# Tuning a minibinder against low molecular weight phosphotyrosine protein phosphatase

The target is a vertebrate low molecular weight phosphotyrosine protein phosphatase: MKRRVLFVCFGNTCRSPMAEAIFKKLVAERGISDQWDADSAGTSNFALGCQPDNRALGCLARHGLSSNHRGRQITKSDFMEFDYIFCMDTRNLSLLEQFSKDFVNAKAHPLLLGSLDPHEELIISDPFNGGSREYERAYEQCLRCIQAFLSTHS

The starting design is a helical minibinder of 66 residues: QEESDKAFEKFRKEKLKEFKEDVKKNPKEKSQSKLHRIMYSAAEKFSDEQVQELGTLVRAMLEAAQ

Computed backbone of the complex, before any changes:
Amino acid sequence: MKRRVLFVCFGNTCRSPMAEAIFKKLVAERGISDQWDADSAGTSNFALGCQPDNRALGCLARHGLSSNHRGRQITKSDFMEFDYIFCMDTRNLSLLEQFSKDFVNAKAHPLLLGSLDPHEELIISDPFNGGSREYERAYEQCLRCIQAFLSTHS
Amino acid sequence: QEESDKAFEKFRKEKLKEFKEDVKKNPKEKSQSKLHRIMYSAAEKFSDEQVQELGTLVRAMLEAAQ
Repeated sequence: MKRRVLFVCFGNTCRSPMAEAIFKKLVAERGISDQWDADSAGTSNFALGCQPDNRALGCLARHGLSSNHRGRQITKSDFMEFDYIFCMDTRNLSLLEQFSKDFVNAKAHPLLLGSLDPHEELIISDPFNGGSREYERAYEQCLRCIQAFLSTHS
Repeated sequence: QEESDKAFEKFRKEKLKEFKEDVKKNPKEKSQSKLHRIMYSAAEKFSDEQVQELGTLVRAMLEAAQ
């Protein structure tokens, strides 16, 4: 039975699709793809059906990665089906905690992905209004956190 | 809250008007980019409920015109 991880940000166009792609690469490199599944979603609905932002895809491509993800909004059933739900910033977290506060038998509670960062950079800031440097920073933060996660959950 | 609601109503009216014109003049991909910029701008100013409402409206407008 695969354990399932969901990455969540505001739009599901930048941070969370990058985290999903990183996770999938790392489990493949470790030979444990049969044990893990990953997806991403947004707290908002505006990017439904869209590919990730071209700058996020560009950042992934610079690291040898790609994504075929299509944007979607997180649902109640995600809390029942995913074992882990990681989000990027405190606004994400606050909304997810409010959204899920009355869910019965939820498998997952939302956590900041950055809480796993050995560099203690808690917030993975939205790079949308930034440049390539902000996308690379978000990429590196997600990478460190996911490496740490897999090291303690493999 | 009432002042935030009034500010949102003004923002929504202005941005929906702008977006309606953009959708008429531009291909879907360019209008999708404008939609994203509107949403990220709104997120800086307004509540999650207001941002969700706006997102639903702009998505519907884009789908109807394309």

The site consists mostly of target loops. Phe10, Phe46 and Phe128 offer aromatic surfaces, while Thr13, Asn45, Asp126 and the helical Arg91 offer polar partners. The binder meets them with helix 2, helix 3 and the connecting loop, which has a Phe46 of its own. All structures and effects described here come from computational prediction, with nothing measured. Each round mutates the baseline, meaning the best design so far, and is compared with it.

## The binder's contact face: helices 2 and 3

Round 1 makes Met39→Asn and Arg59→Asp, and the result is a large predicted loss. In the baseline, Met39 on helix 2 and Arg59 on helix 3 both lie against target Phe46. The variant cannot be placed reliably, so its contacts are unknown, but short polar side chains are probably poor substitutes for long ones that can cover an aromatic ring.

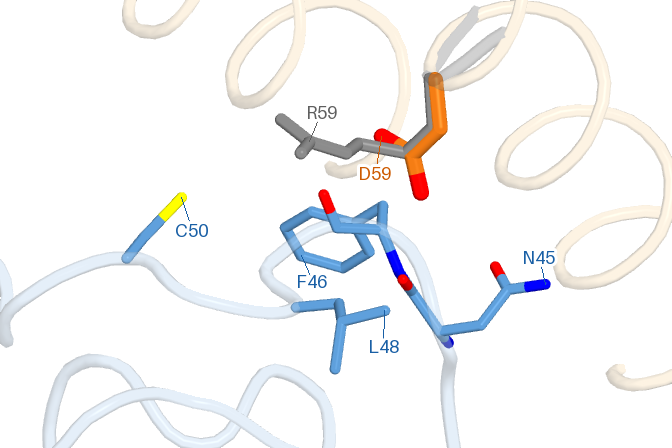
Arg59→Asp near target Asn45, Phe46, Leu48 and Cys50, with the variant laid onto the earlier pose; the old side chain is gray, the new one orange and target residues blue. Here and below, any dashes link polar atoms that lie close in one sampled model; the text follows the consensus of the predictions, so the two can differ.

Round 2 pairs Tyr40→Asn with Asp48→Leu. The predicted effect is strongly negative. Tyr40 normally sits among target Phe10, Phe46, Asp126 and Phe128 and hydrogen bonds to Thr13, while Asp48 forms a salt bridge with target Arg91 and touches Leu95. No dependable complex emerges. Asparagine lacks the ring and leucine lacks the charge, so either could be responsible.

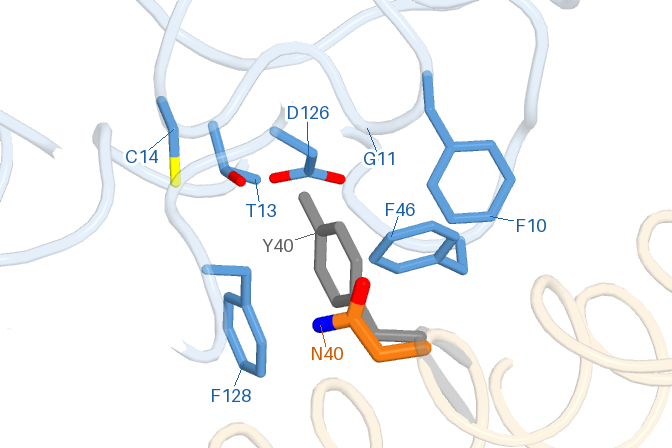
Tyr40→Asn laid onto the earlier pose, among target Phe10, Thr13, Phe46, Asp126 and Phe128.

In round 3, His36→Ile and Tyr40→Trp give a large predicted loss. His36, a turn from Tyr40 on helix 2, rests on target Phe46, Cys50 and Phe128 in the baseline. The variant's placement is uncertain. Both replacements are more hydrophobic, which suggests that greasiness cannot stand in for the original shapes and polar groups.

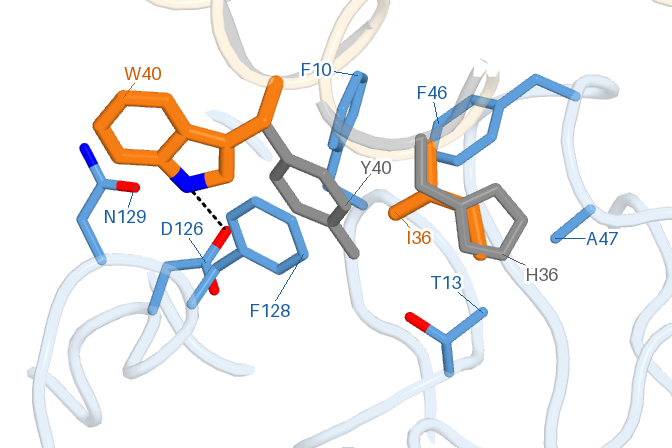
His36→Ile and Tyr40→Trp beside target Phe10, Phe46, Asp126 and Phe128.

Round 4 tries Gln52→Ala and Thr56→Tyr on helix 3, with a negative predicted effect. Gln52 packs against target Asn45 and Thr56 hydrogen bonds to it, whereas alanine only grazes it and tyrosine finds no lasting partner. The binder shifts. Ala43 reaches target Phe46 and new hydrogen bonds form to target Asp126 and Asn45, but binder Leu35 and His36 leave that ring. The original pair may help hold the binder in register.

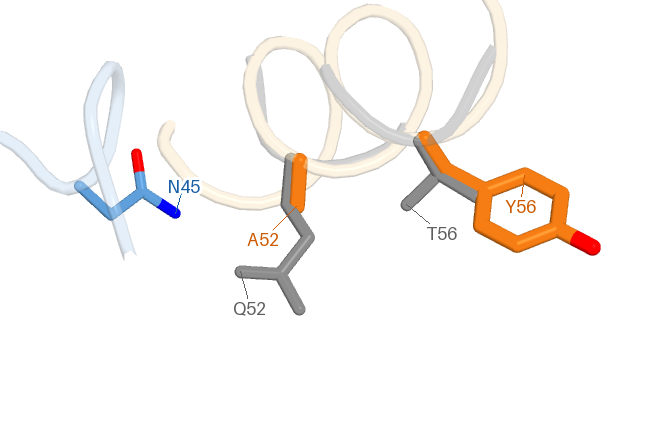
Gln52→Ala and Thr56→Tyr near target Asn45, with the old binder laid onto the new pose.

Round 5 introduces His36→Phe and Tyr40→Gln, for a predicted loss. Phe36 keeps the histidine's partners and adds target Thr13, Ala47 and Asp53. Gln40 hydrogen bonds to target Asp126 and touches Phe128, but gives up Phe10 and Phe46. The binder loop also loses a backbone hydrogen bond to target Arg91. Wider contact at one position does not guarantee a better interface.

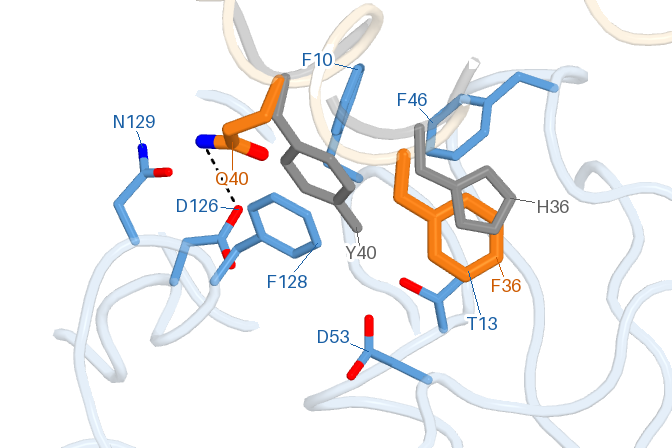
His36→Phe and Tyr40→Gln with target Phe10, Phe46, Asp53, Asp126 and Phe128.

Round 6 combines Phe46→Val in the binder's loop with Gln52→Ser, and the predicted effect is strongly negative. No trustworthy pose remains. Binder Phe46 bonds to target Arg91 through its backbone, which valine could also do, so any harm there may come through the loop's shape. Serine may be too short to reproduce glutamine's fit against target Asn45.

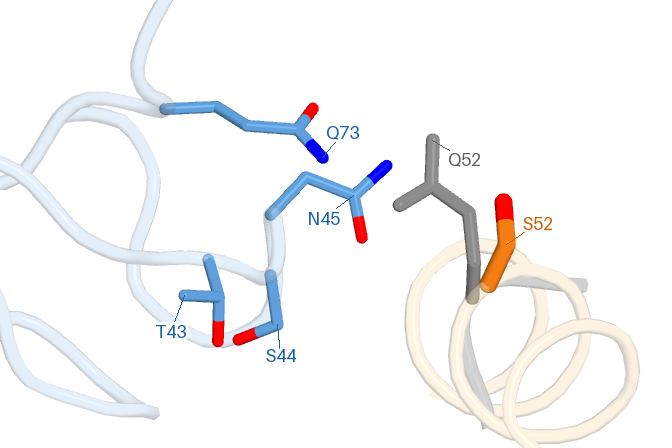
Gln52→Ser beside target Thr43, Ser44, Asn45 and Gln73.

## Around target Phe10 and the Asn45 loop

Round 7 makes Ser33→Glu and Met39→Ile on helix 2, and the result is a predicted gain. Position 33 has no steady contact before or after. Ile39 keeps methionine's contact with target Phe46 and also reaches Phe10, so its branched side chain plausibly fills the space between the rings, though the mutations are not tested separately. Tyr40 switches its hydrogen bond from target Thr13 to Asp126, Gln52 gains a backbone hydrogen bond to target Asn45, and Glu44 loses its bond to target Asn129. Both mutations enter the baseline.

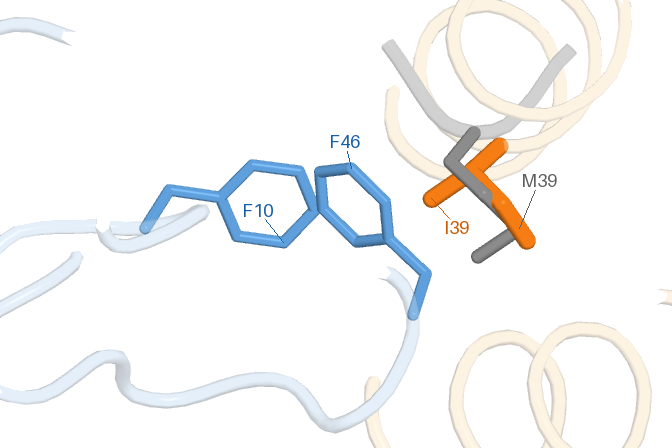
Met39→Ile with target Phe10 and Phe46.

In round 8, Ile39→Asn and Gln52→Met give a large predicted loss. The binder has no reliable placement. Asparagine puts a polar amide where isoleucine touches aromatic rings, echoing round 1. Methionine removes the amide of Gln52, a residue that in this baseline hydrogen bonds to the backbone of target Asn45 and to Gln73. Each mutation seems to mismatch its surroundings.

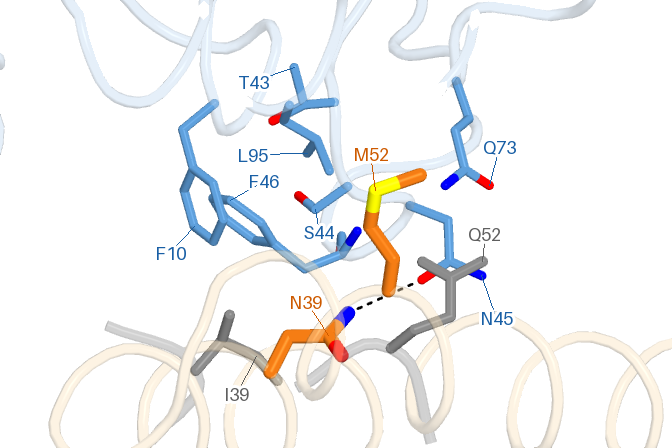
Ile39→Asn and Gln52→Met near target Phe10, Asn45, Phe46 and Gln73.

Round 9 pairs Ala43→Trp with Arg59→Val. The predicted effect is strongly negative. Ala43 sits against target Phe10 with its backbone bonded to Arg91, probably leaving little room for an indole. Arg59 lies along target Phe46 and Leu48 and hydrogen bonds to the Asn45 backbone, a reach valine cannot match. Without a credible pose for the variant, both explanations remain inferences.

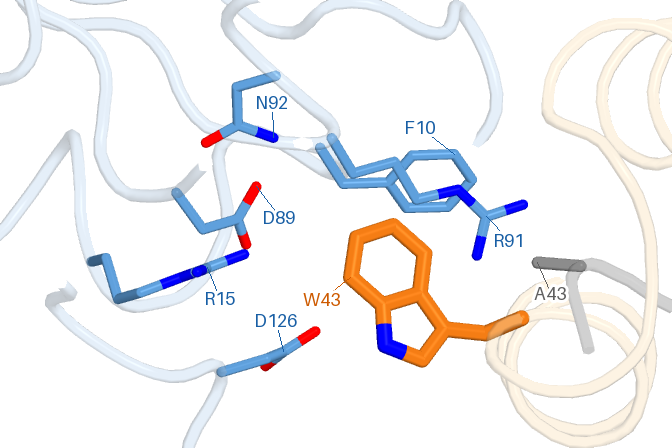
Ala43→Trp among target Phe10, Asp89, Arg91, Asn92 and Asp126.

Round 10 tries Gln52→Met and Arg59→Tyr, for a large predicted loss. Both original residues hydrogen bond to the backbone of target Asn45, and the variant finds no convincing arrangement. An exposed loop backbone needs well-placed polar partners, which a thioether and a rigid phenol probably fail to supply.

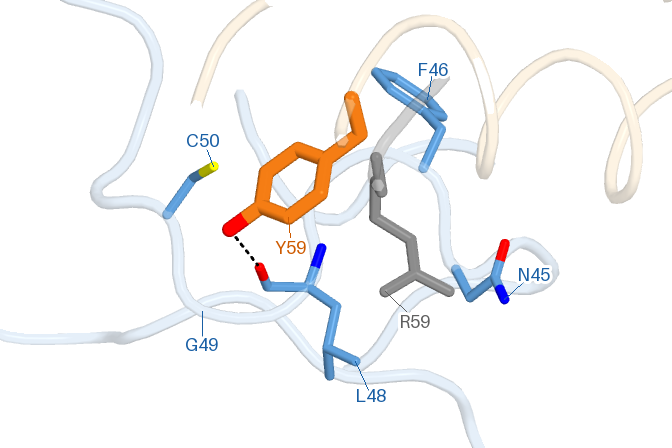
Arg59→Tyr beside target Asn45, Phe46, Leu48 and Cys50.

Round 11 combines Asp22→Phe with Gln52→Asn, and the predicted effect is positive. Position 22, on helix 1, stays out of steady contact. Asn52 preserves the packing and hydrogen bonds with target Asn45 but drops the bond to Gln73, and binder Gln32 leaves target Cys50. These contacts do not explain the gain. The shorter amide might fit more neatly, or Phe22 might help the binder's own fold. Both mutations are carried forward.

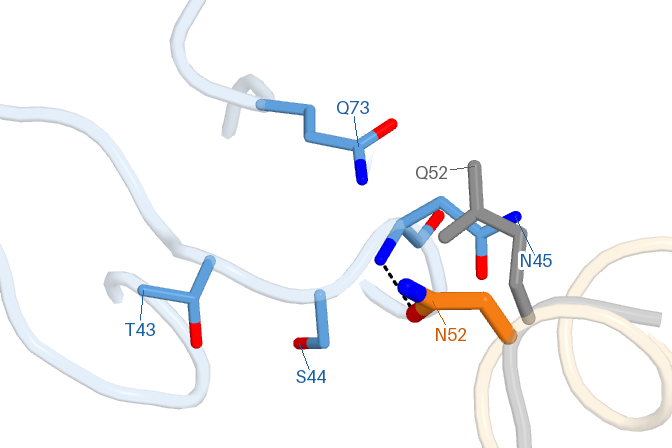
Gln52→Asn with target Thr43, Ser44, Asn45 and Gln73.

## The target Phe128 side and the binder's periphery

Round 12 makes Ser4→Arg and His36→Phe, and the result is a large predicted loss. Position 4, on helix 1, has no steady target partner. His36 now touches just target Phe46 and Phe128, while phenylalanine extends to Thr13, Ala47, Cys50 and Asp53. Binder Gln32 gains contacts too, but Tyr40 trades its bond to target Asp126 for Thr13, Asn52 loses its bond to the target Asn45 backbone, and Arg59 leaves target Phe46. The larger ring may unsettle the rest of the interface.

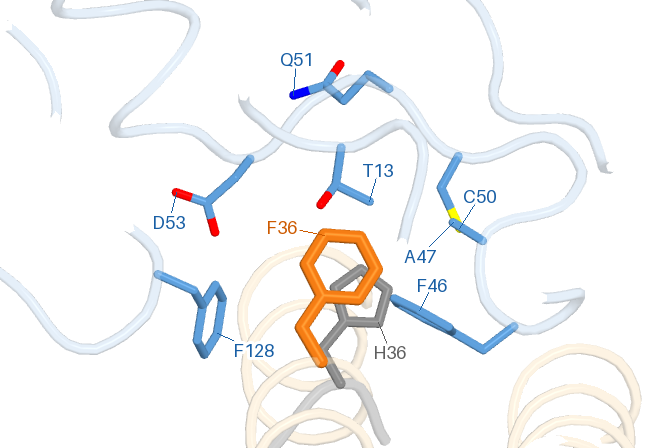
His36→Phe among target Thr13, Phe46, Ala47, Cys50, Asp53 and Phe128.

Round 13 pairs His36→Phe with Tyr40→Arg, with a strongly negative predicted effect. Phe36 again spreads wider than histidine. Arg40 forms a salt bridge with target Asp126, bonds to Thr13 and keeps Phe10 and Phe128, but lacks tyrosine's contact with Phe46. The binder loop loses its bond to target Arg91, and binder Arg37 comes near the like-charged target Arg55. The new salt bridge apparently cannot offset these changes.

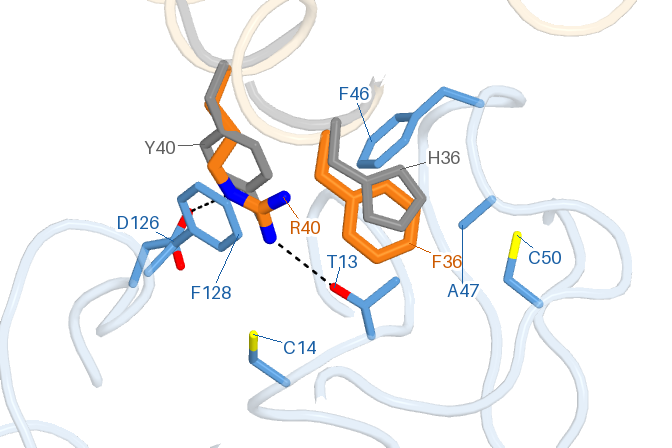
His36→Phe and Tyr40→Arg near target Thr13, Phe46, Asp126 and Phe128.

In round 14, Glu29→Ala and His36→Phe give a large predicted loss. Glu29, on helix 2, has no steady target contact in the baseline, and the variant's pose is too uncertain to interpret. Replacing the histidine that rests on target Phe46 and Phe128 is the likelier cause, although Glu29 could matter within the binder.

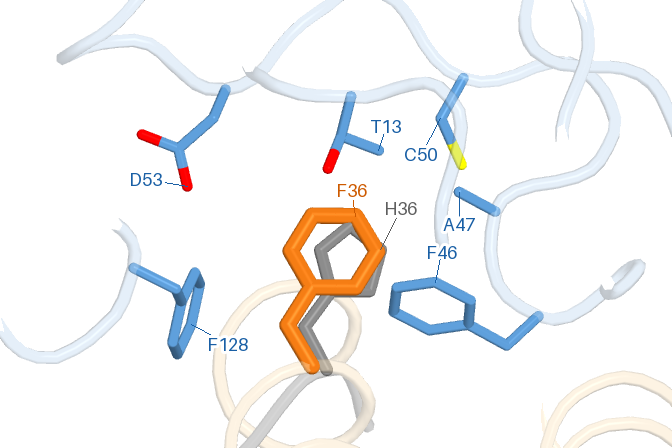
His36→Phe beside target Phe46, Cys50, Asp53 and Phe128.

Round 15 tries Arg37→Phe and Ser47→Gly. The predicted effect is negative. Arg37 lies against target Phe128, whereas phenylalanine hardly reaches it, so neighboring rings need not stack. In the loop, serine and glycine both merely brush target Arg91. Lost packing could explain the result, as could a more flexible loop.

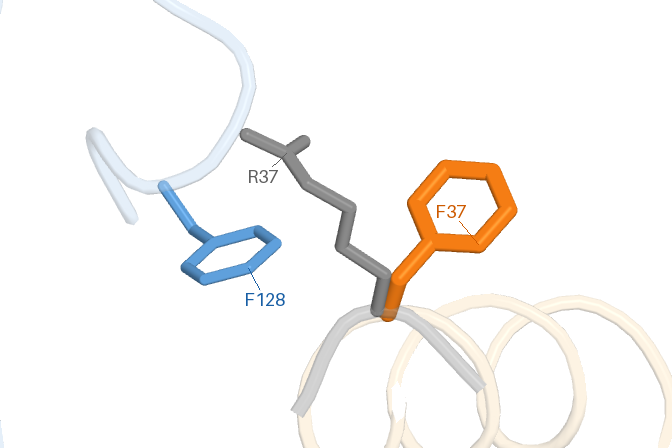
Arg37→Phe next to target Phe128.

Round 16 introduces Arg12→Ala and His36→Phe, for a predicted loss. Neither residue at position 12 engages the target. Phe36 makes the same broad contacts as in round 12, and Gln32 picks up target Cys50 and the Gln51 backbone. However, binder Phe46 loses its backbone bond to target Arg91, suggesting that one end of the interface tightens at the other's expense.

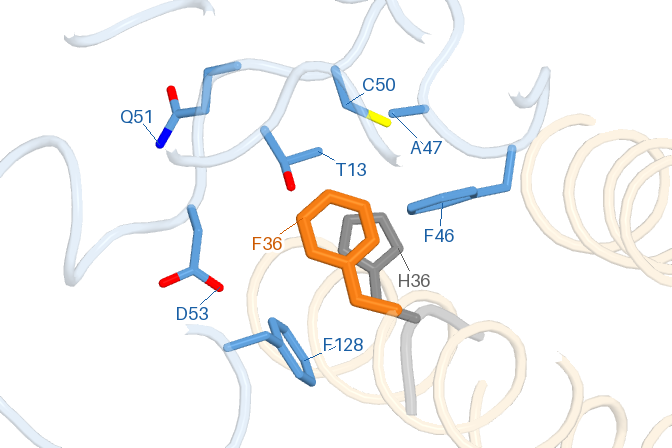
His36→Phe with target Phe46, Cys50, Gln51, Asp53 and Phe128.

Round 17 combines Ala7→Glu with His36→Phe, and the predicted effect is strongly negative. Position 7, on helix 1, remains outside the interface. The contacts change as in round 16, and Tyr40 also loses its hydrogen bond to target Asp126, which may contribute to the steeper drop.

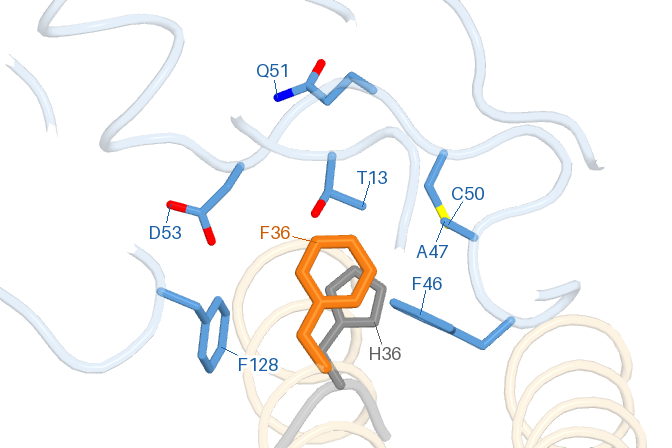
His36→Phe near target Thr13, Phe46, Cys50, Gln51 and Phe128.

Round 18 makes His36→Phe and Glu63→Ala, giving a large predicted loss. Position 63, on helix 3, has no lasting target contact either way. Phe36 adds target Thr13, Ala47 and Cys50, while Tyr40 again loses its bond to target Asp126. His36→Phe is never tested alone, but it loses with every partner mutation, which points to a preference for the smaller, polar histidine ring.

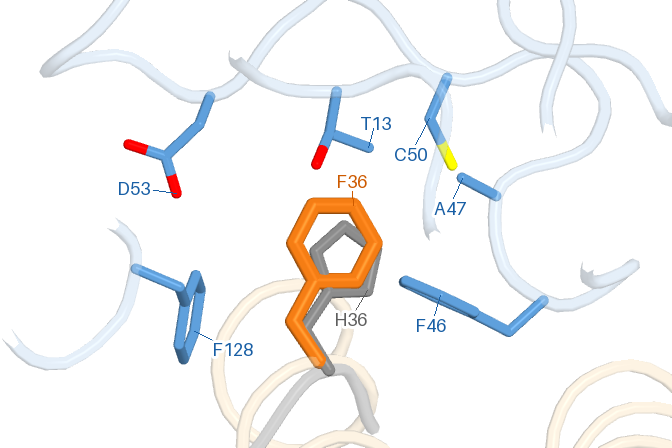
His36→Phe among target Thr13, Phe46, Ala47, Cys50 and Phe128.

Round 19 pairs Phe19→Leu with Lys30→Glu, and the predicted effect is essentially neutral. Neither position 19 on helix 1 nor position 30 on helix 2 holds a target contact before or after, consistent with their tolerating a smaller side chain and a reversed charge. The baseline is unchanged.

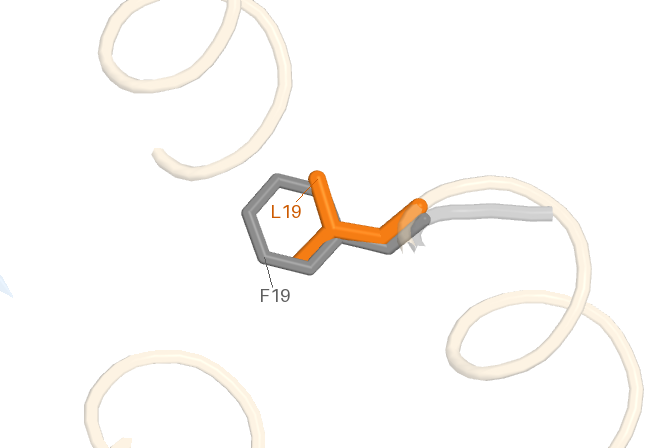
Phe19→Leu, with no target residue close enough to draw.

## The whole interface

The best design is the one from round 11, which carries Asp22→Phe, Ser33→Glu, Met39→Ile and Gln52→Asn. It shows a large predicted gain over the start, and its interface is modelled with confidence.

Its sequence is: QEESDKAFEKFRKEKLKEFKEFVKKNPKEKSQEKLHRIIYSAAEKFSDEQVNELGTLVRAMLEAAQ

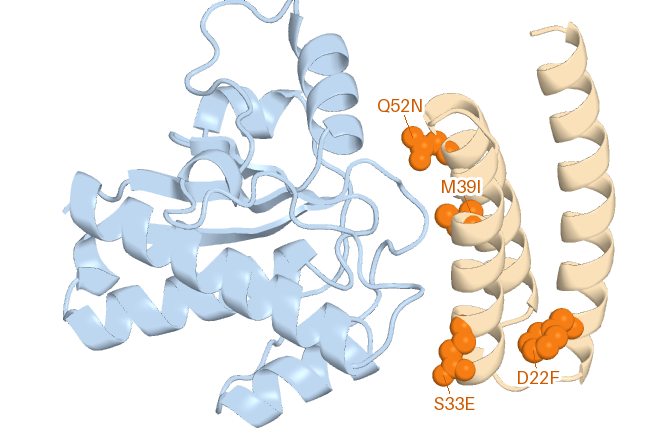
The final complex, with the target pale blue, the binder pale orange and the side chains that differ from the start as orange spheres.

Because the mutations come in pairs, preferences at single positions are inferred. The predictions favor a helix 2 that fits closely over target Phe10, Phe46 and Phe128. That means a branched hydrophobic isoleucine at 39, a small alanine at 43, histidine at 36, the long arginine side chain at 37, and a tyrosine at 40 that combines ring packing with a hydrogen bond to target Asp126. Binder Leu35 and Val51 add hydrophobic contact but are never varied.

Around that core, the predictions favor precise polar partners. Binder Asn52, Thr56 and Arg59 hold target Asn45, with an amide side chain preferred at 52. Binder Asp48 and the backbone at positions 43 and 46 hold target Arg91.

They disfavor a polar residue at 39, bulk at 43, phenylalanine or isoleucine at 36, replacing Tyr40, and stripping the polar groups that face target Asn45 and Arg91. Extra contacts near target Cys50 bring no predicted benefit in these designs, where they come with lost hydrogen bonds elsewhere in the interface.